Designing a minibinder against bacterial cytidine deaminase

The binder covers a patch of bacterial cytidine deaminase made mostly of loops, where aromatic side chains and accessible backbone groups lie beside short stretches of helix.

Target sequence: MRIDDGTLHTLVEHAHEARKNAYAPYSGFKVGAAVLCEDGKIFVGANVENSSFGLTMCAERVAIHNAISSGEKKIEALAIVAEKIAYPCGACLQVIAEFAEDDLPIIIADEKGEKVAKTKLFELLPKPFRLGGK

Starting binder, 94 residues: GRRERREEAAMRQMARNIREILMEAGMGSGGDYYEQAAAIKAEAEALLASPRIDAERLASLIDRAMELLKDHPSMYMQGNWLATNRRELQEIMQ

Co-folded model of the target and the binder:
């Protein structure tokens, strides 16, 4: 099923609301995320920082973990909202790749909704990391 | 004393944060960016191997990491984090 623009903008609205719950005392950079699953359910997250950076959870990872731990198997679309257009980092892209097809639509918006970027997972992570090949 | 131990612990956490941030920066990247990130991460590991953190080396390392991540749209949170650590380190060094 193709994901239409109306659905992507609904995800942005959910991500925008979730962003309000971000815990970002160390960076001040608040991010919200929303994922759409194949049954039409939407799961959200916001970044939760830790003073030990390696324990920090990015917004999209929180949203994905909420979906998967609720019984979903994969995500069909991802929205990210931050103060400015911000792409997932490599670690978060690897988490996304675990639960999504390579053509996963990703919509990214700024907090005012004035700028929007649309991309697909394979454009950001064309060669996913594989553990056995280290 | 107690203040010196707290400052040493803070500097060690800053070095650990650089290592973790640059590990993330290297994932999915290639070429010169990856090599620079790996070099900074290796220097953070070298700092952590010492019984005492060299504050001037740590400051230089944070500055290099901030420059590497400057204006990178996937690393805004990490760059802001480094800037916070840099301000805290400046207070320690005064």
């Amino acid at each position: 099923m193709r994901i239409d623009d109306g659905t992507l903008h609904t995800l942005v609205e959910h991500a925008h609301e979730a962003r309000k719950n971000a815990y970002a005392p160390y960076s001040g950079f608040k991010v919200g995320a929303a994922v759409l699953c194949e049954d039409g359910k939407i799961f959200v997250g916001a970044n939760v920082e830790n003073s030990s950076f390696g324990l920090t959870m990015c917004a999209e990872r929180v949203a994905i973990h909420n979906a998967i731990s609720s019984g979903e198997k994969k995500i069909e679309a991802l929205a990210i909202v931050a103060e400015k257009i911000a792409y997932p980092c490599g670690a978060c892209l690897q988490v996304i790749a675990e639960f999504a097809e390579d053509d996963l639509p990703i919509i990214i918006a700024d907090e005012k909704g004035e700028k929007v970027a649309k991309t697909k997972l394979f454009e950001l992570l064309p060669k996913p990391f594989r553990l056995g090949g280290k | 004393g107690r203040r010196e131990r707290r400052e040493e612990a803070a500097m060690r956490q800053m070095a650990r944060n650089i290592r973790e941030i640059l590990m993330e920066a290297g994932m999915g990247s290639g070429g010169d960016y990856y090599e620079q990130a790996a070099a900074i991460k290796a220097e953070a590991e070298a700092l952590l191997a010492s019984p005492r953190i060299d504050a001037e080396r740590l400051a230089s390392l944070i500055d290099r990491a901030m420059e590497l991540l400057k204006d990178h749209p996937s690393m805004y949170m990490q760059g802001n984090w480094l800037a916070t650590n840099r301000r805290e380190l400046q207070e320690i060094m005064q």

Binder helices 1 and 4 both meet target Phe53. Helix 4 also reaches target Tyr26, Ser27 and Phe29, while the loop preceding it runs along target Tyr87. All structures and binding changes here are computed predictions, not experimental observations. Each trial edits the reference, meaning the best design so far, and is judged against it.

1. With p.Gln13Ile + p.Tyr76Trp + p.Trp81Leu, the modelled interface deteriorates. In the reference, binder Gln13 meets target Ser52, binder Tyr76 lies against target Phe29, and binder Trp81 spans a patch including target Tyr26 and Phe53. Leucine may cover that patch poorly, but the variant cannot be placed reliably.

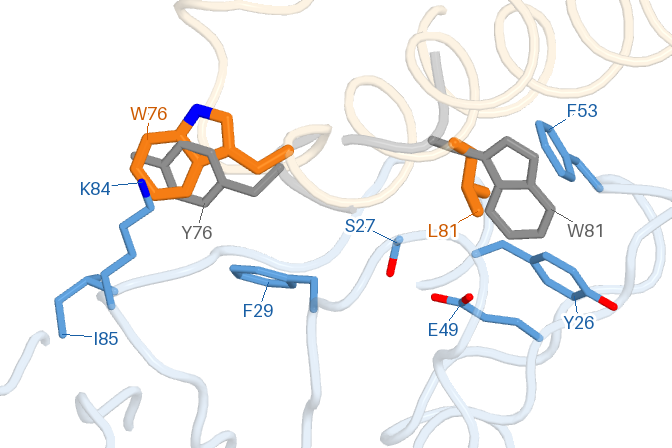
The edits p.Trp81Leu + p.Tyr76Trp, with old side chains gray, new ones orange and target residues, including Tyr26, Phe29 and Phe53, blue. The close-ups each come from a single predicted structure, whose polar contacts are dashed; the discussion ignores those that don't recur across predictions.

2. The modelled interface deteriorates with p.Ala9Tyr + p.Met77Tyr. Binder Ala9 has no stable target contact, whereas binder Met77 sits among target Ser27, Phe29, Glu49, Phe53 and Thr56. A rigid ring may fit there less well than flexible methionine, although the new arrangement is uncertain.

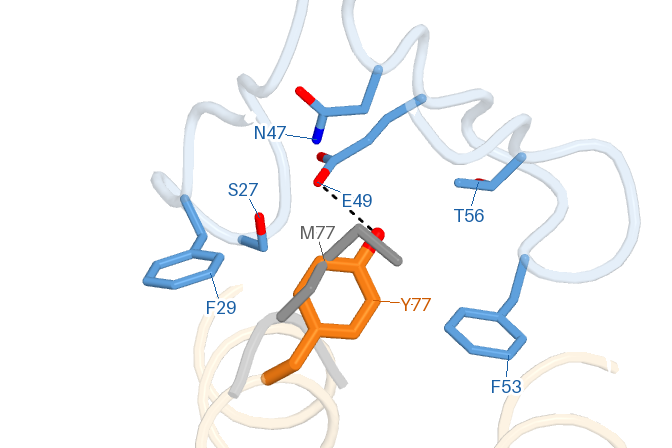
The edit p.Met77Tyr among target Phe29, Glu49, Phe53 and Thr56.

3. Under p.Asn17Ser + p.Glu20Ile + p.Ser74Ala, the modelled interface deteriorates. Binder Asn17 hydrogen-bonds to the backbone of target Phe53, binder Glu20 meets target Phe53 and Gly54, and binder Ser74 touches target Tyr87. Serine may be too short to replace asparagine, but no dependable pose confirms this.

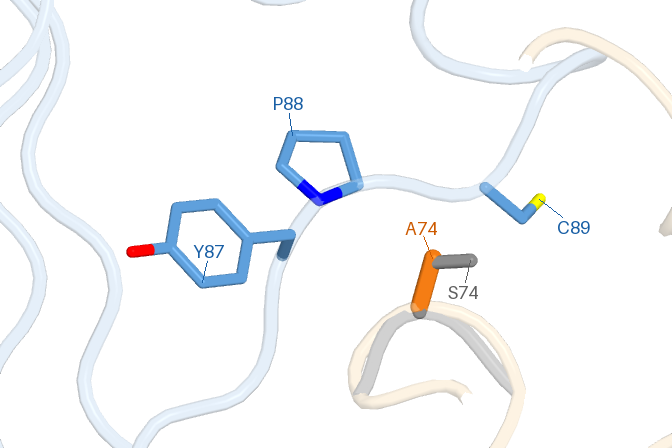
The edit p.Ser74Ala beside target Tyr87, Pro88 and Cys89.

4. The pair p.Gln13Thr + p.Ile21Lys makes the modelled interface deteriorate. These helix 1 positions originally touch target Ser52 and Phe53, respectively. The new contacts are unresolved, though putting a charge at a hydrophobic contact plausibly carries a desolvation cost.

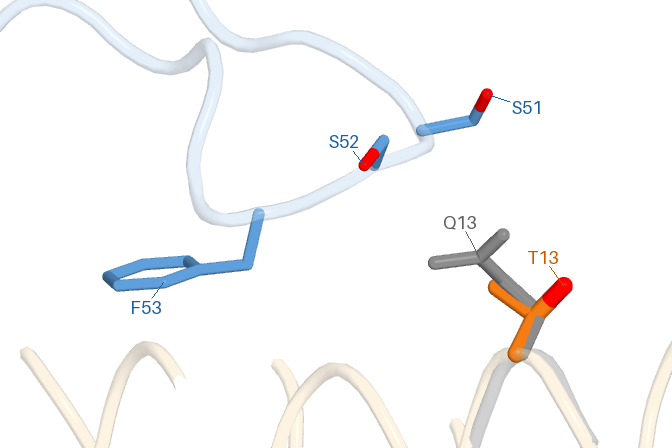
The edit p.Gln13Thr, superposed on the reference pose, near target Ser51, Ser52 and Phe53.

5. With p.Asn17Ile + p.Ser74Leu, the modelled interface deteriorates sharply. Isoleucine's side chain cannot reproduce the hydrogen bond from binder Asn17 to target Phe53, and leucine could crowd the binder loop against target Tyr87. Without a trustworthy pose, both explanations remain tentative.

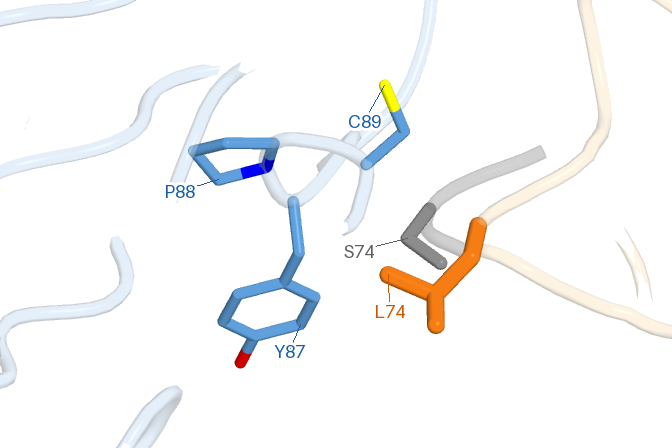
The edit p.Ser74Leu next to target Tyr87, Pro88 and Cys89.

6. The modelled interface deteriorates under p.Gln13His + p.Met77His. Polar rings replace flexible chains, one beside target Ser52 and the other between target Phe29 and Phe53. Histidine may substitute poorly for methionine's nonpolar packing, but where it settles is unclear.

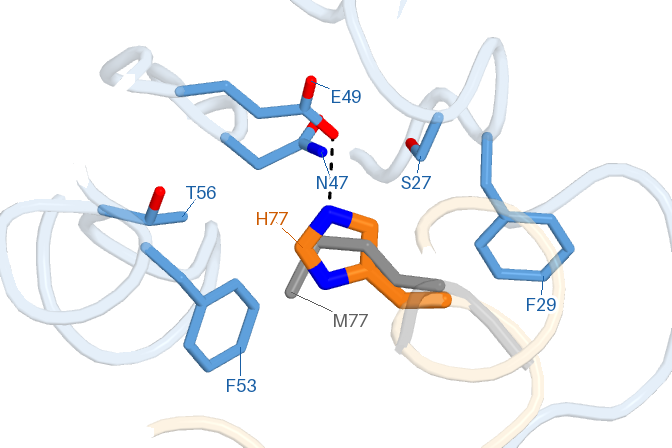
The edit p.Met77His among target Phe29, Glu49 and Phe53.

7. For p.Tyr76Gln + p.Met77Ile, the modelled interface deteriorates substantially. Helix 4 gives up the ring lying against target Phe29, Lys84 and Ala86, and its neighbouring methionine becomes shorter and branched. Both edits could disrupt packing, though the variant's placement is unreliable.

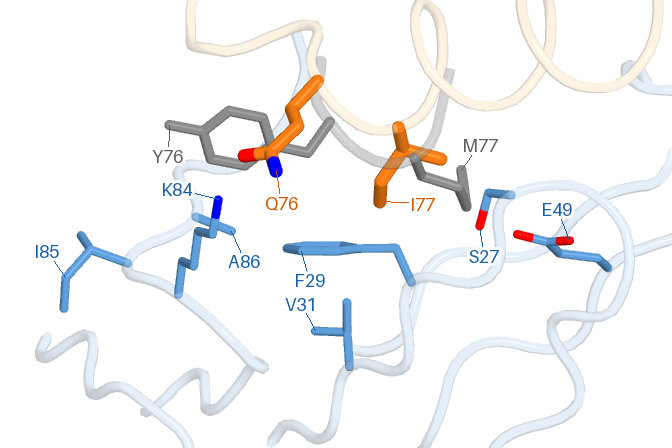
The edits p.Met77Ile + p.Tyr76Gln near target Phe29, Lys84 and Ala86.

8. Introducing p.Ile21Tyr + p.Pro73Trp makes the modelled interface deteriorate markedly. Binder Ile21 contacts target Phe53, while binder Pro73 rests against target Tyr87 and shares a backbone hydrogen bond with it. No clear pose emerges, but added bulk or a less constrained loop could be responsible.

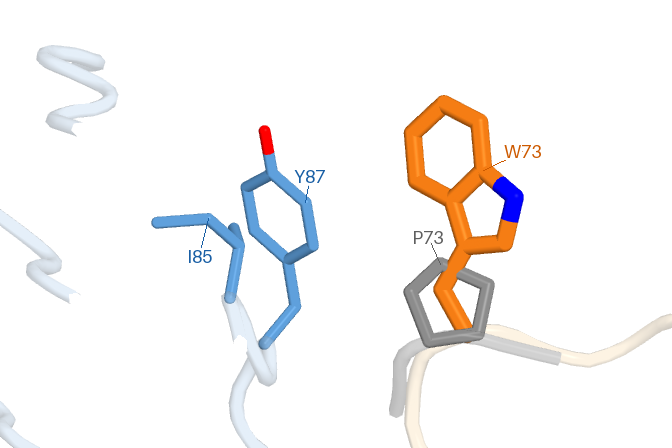
The edit p.Pro73Trp beside target Ile85 and Tyr87.

9. With p.Ile18Leu + p.Glu20Asp, the modelled interface improves, and this variant replaces the starting design as the reference. Binder position 18 makes no persistent target contact before or after. The shorter binder Asp20 only grazes target Phe53 and Gly54, which glutamate contacted more fully. These contacts do not explain the gain.

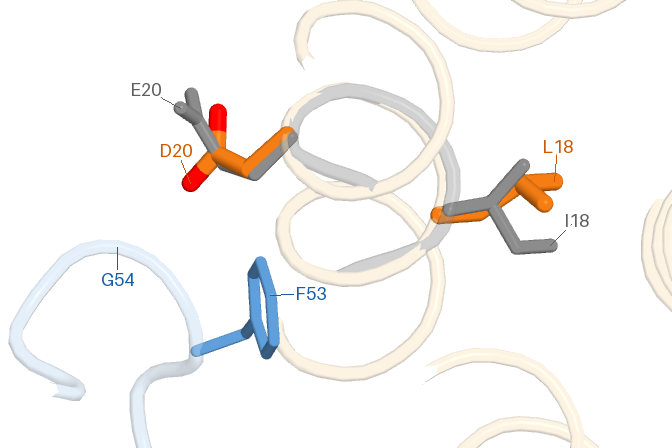
The edits p.Glu20Asp + p.Ile18Leu with target Phe53 and Gly54.

10. The modelled interface improves greatly with p.Glu24Asn + p.Trp81Phe, and both edits carry forward. Binder Asn24 keeps contact with target Ala91 but leaves target Phe53. Binder Phe81 retains target Tyr26, Ser51 and Phe53 while releasing target Glu49, Asn50 and Thr56. A smaller ring may sit more comfortably between the aromatics, though neither edit is tested alone.

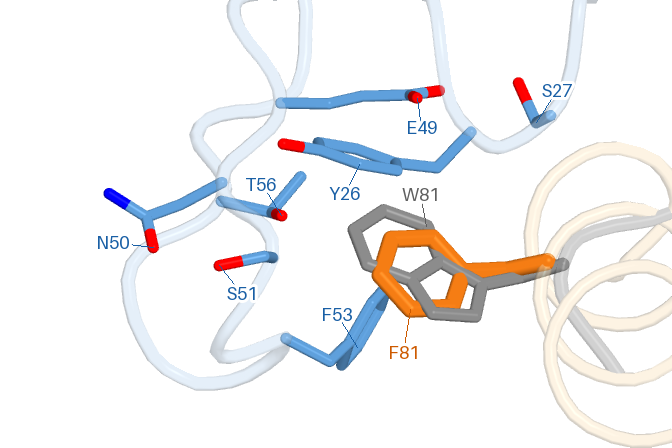
The edit p.Trp81Phe among target Tyr26, Ser51 and Phe53.

11. Under p.Gln13Met + p.Met77Tyr + p.Asn80Tyr, the modelled interface deteriorates severely. Binder positions 13 and 80 lose their hydrogen bonds to target Ser52 and the target Ser27 backbone, respectively, and binder position 77 loses target Phe53. Binder Tyr80 gains contact with target Phe29 and a hydrogen bond to target Lys84, apparently too little to compensate.

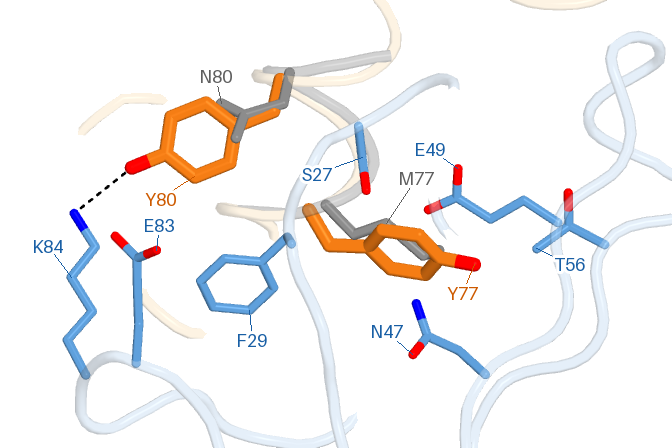
The edits p.Met77Tyr + p.Asn80Tyr near target Ser27, Phe29 and Lys84.

12. With p.Asn24Asp + p.Gly26Met + p.Thr84Lys, the modelled interface improves, and all three edits enter the reference. Binder Asp24 only brushes target Ala91 and its surroundings, and binder position 26 still lacks a steady contact. Binder Lys84 lies against target Tyr26, replacing threonine's hydrogen bond to that residue's backbone. Lysine's long chain may suit the ring, but the contacts offer no clear explanation.

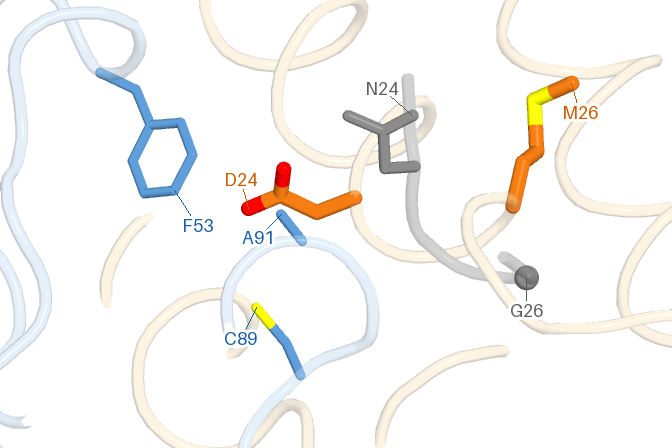
The edits p.Asn24Asp + p.Gly26Met with target Phe53, Cys89 and Ala91.

13. The modelled interface deteriorates steeply with p.Ile21Tyr + p.Gln78Ile + p.Lys84Val. Binder Ile21 and Gln78 both touch target Phe53, so reshaping them could disturb its fit, while valine may fall short of target Tyr26. The variant's contacts cannot be assigned with confidence.

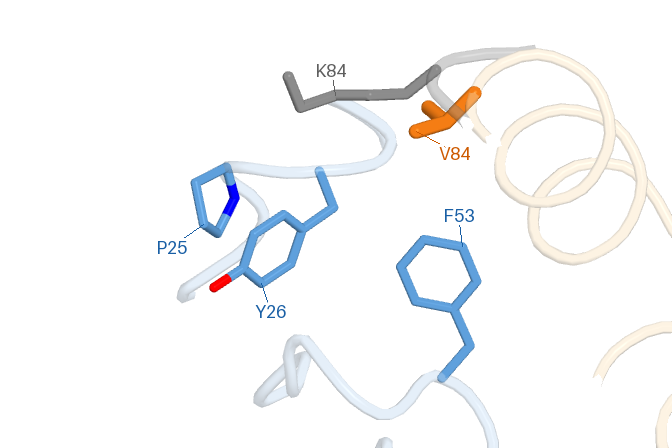
The edit p.Lys84Val near target Pro25, Tyr26 and Phe53.

14. For p.Gly28Thr + p.Tyr76Phe + p.Phe81Thr, the modelled interface deteriorates. Binder Thr28, in a loop, gains a hydrogen bond to the target Gly90 backbone, and binder Phe76 preserves tyrosine's contacts. Binder Thr81, however, scarcely reaches target Tyr26 and Phe53, making the lost ring the likeliest cause.

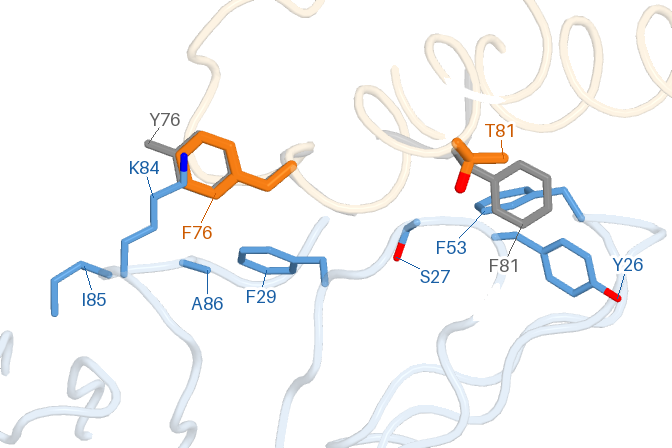
The edits p.Tyr76Phe + p.Phe81Thr beside target Tyr26, Phe29 and Phe53.

15. The combination p.Asn17Asp + p.Asp20Leu + p.Met77Tyr makes the modelled interface deteriorate sharply. Binder Asp17 keeps the hydrogen bond to the target Phe53 backbone but loses the reference's bond to target Ser51, perhaps because a carboxylate lacks the amide's donor. Binder Leu20 settles against target Phe53, while binder Tyr77 loses methionine's contact with target Glu49.

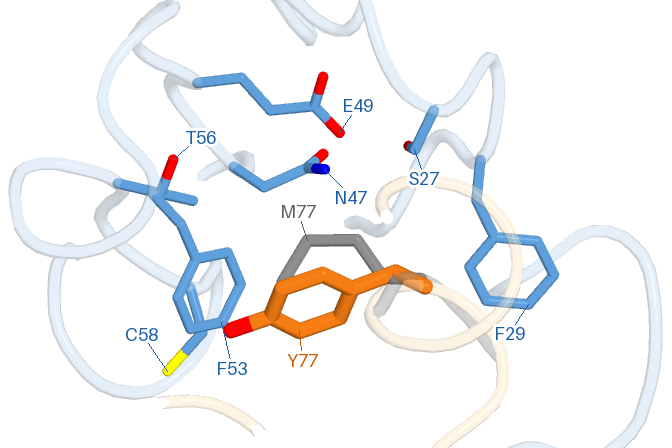
The edit p.Met77Tyr with target Phe29, Glu49, Phe53 and Thr56.

16. With p.Asp24Val + p.Met27Asn + p.Phe81Met, the modelled interface deteriorates. Binder Val24 meets target Cys89, and binder Asn27 keeps target Ala91 but loses target Gly90. Binder Met81 spreads across a broader patch, yet binder Met77 and Gln78 both lose target Phe53, which may outweigh the added contacts.

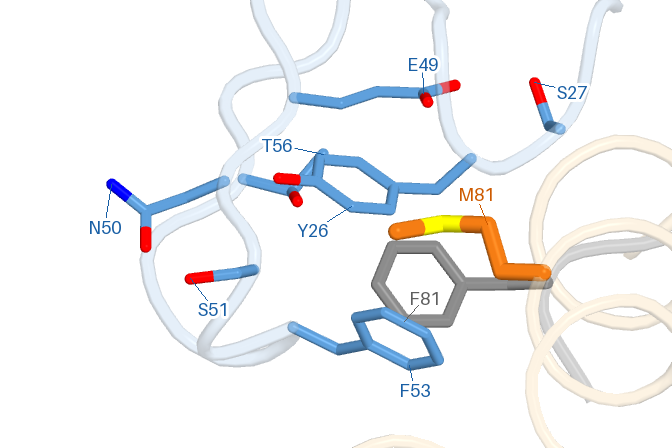
The edit p.Phe81Met among target Tyr26, Glu49, Phe53 and Thr56.

The best design is the trial 12 variant, whose modelled interface is confidently placed and greatly improved over the start. Its net edits are p.Ile18Leu + p.Glu20Asp + p.Glu24Asp + p.Gly26Met + p.Trp81Phe + p.Thr84Lys.

Final sequence: GRRERREEAAMRQMARNLRDILMDAMMGSGGDYYEQAAAIKAEAEALLASPRIDAERLASLIDRAMELLKDHPSMYMQGNFLAKNRRELQEIMQ

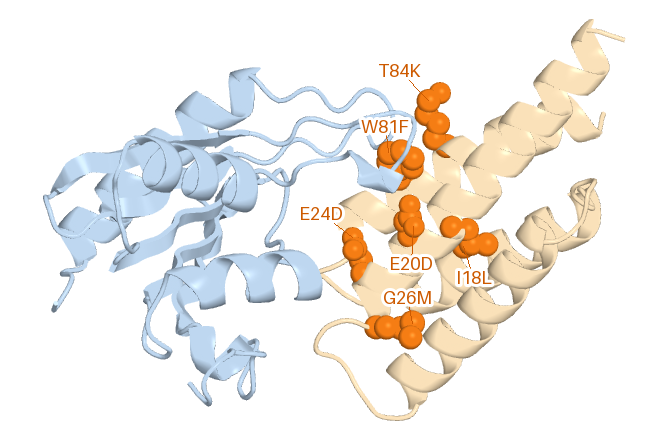
The whole final complex, with the target pale blue, the binder pale orange and side chains differing from the start as orange spheres.

The predictions favor surrounding target Phe53 with binder Ile21, Met77, Gln78 and Phe81, with a flexible nonpolar chain at position 77 and a compact aromatic ring at 81. Around this core, they favor amides at binder positions 13, 17 and 80, hydrogen-bonding respectively to target Ser52, the target Ser51 and Phe53 backbones, and the target Ser27 backbone. Binder Pro73 and a small Ser74 follow target Tyr87, an aromatic at binder position 76 covers target Phe29, binder Met27 meets target Gly90 and Ala91, and binder Lys84 meets target Tyr26.

They disfavor variants with rings or branching at binder position 77, tyrosine or lysine at 21, bulk at 73 or 74, no ring at 81, or replacements for those amides. Because the edits come in groups, each single-position preference remains an inference.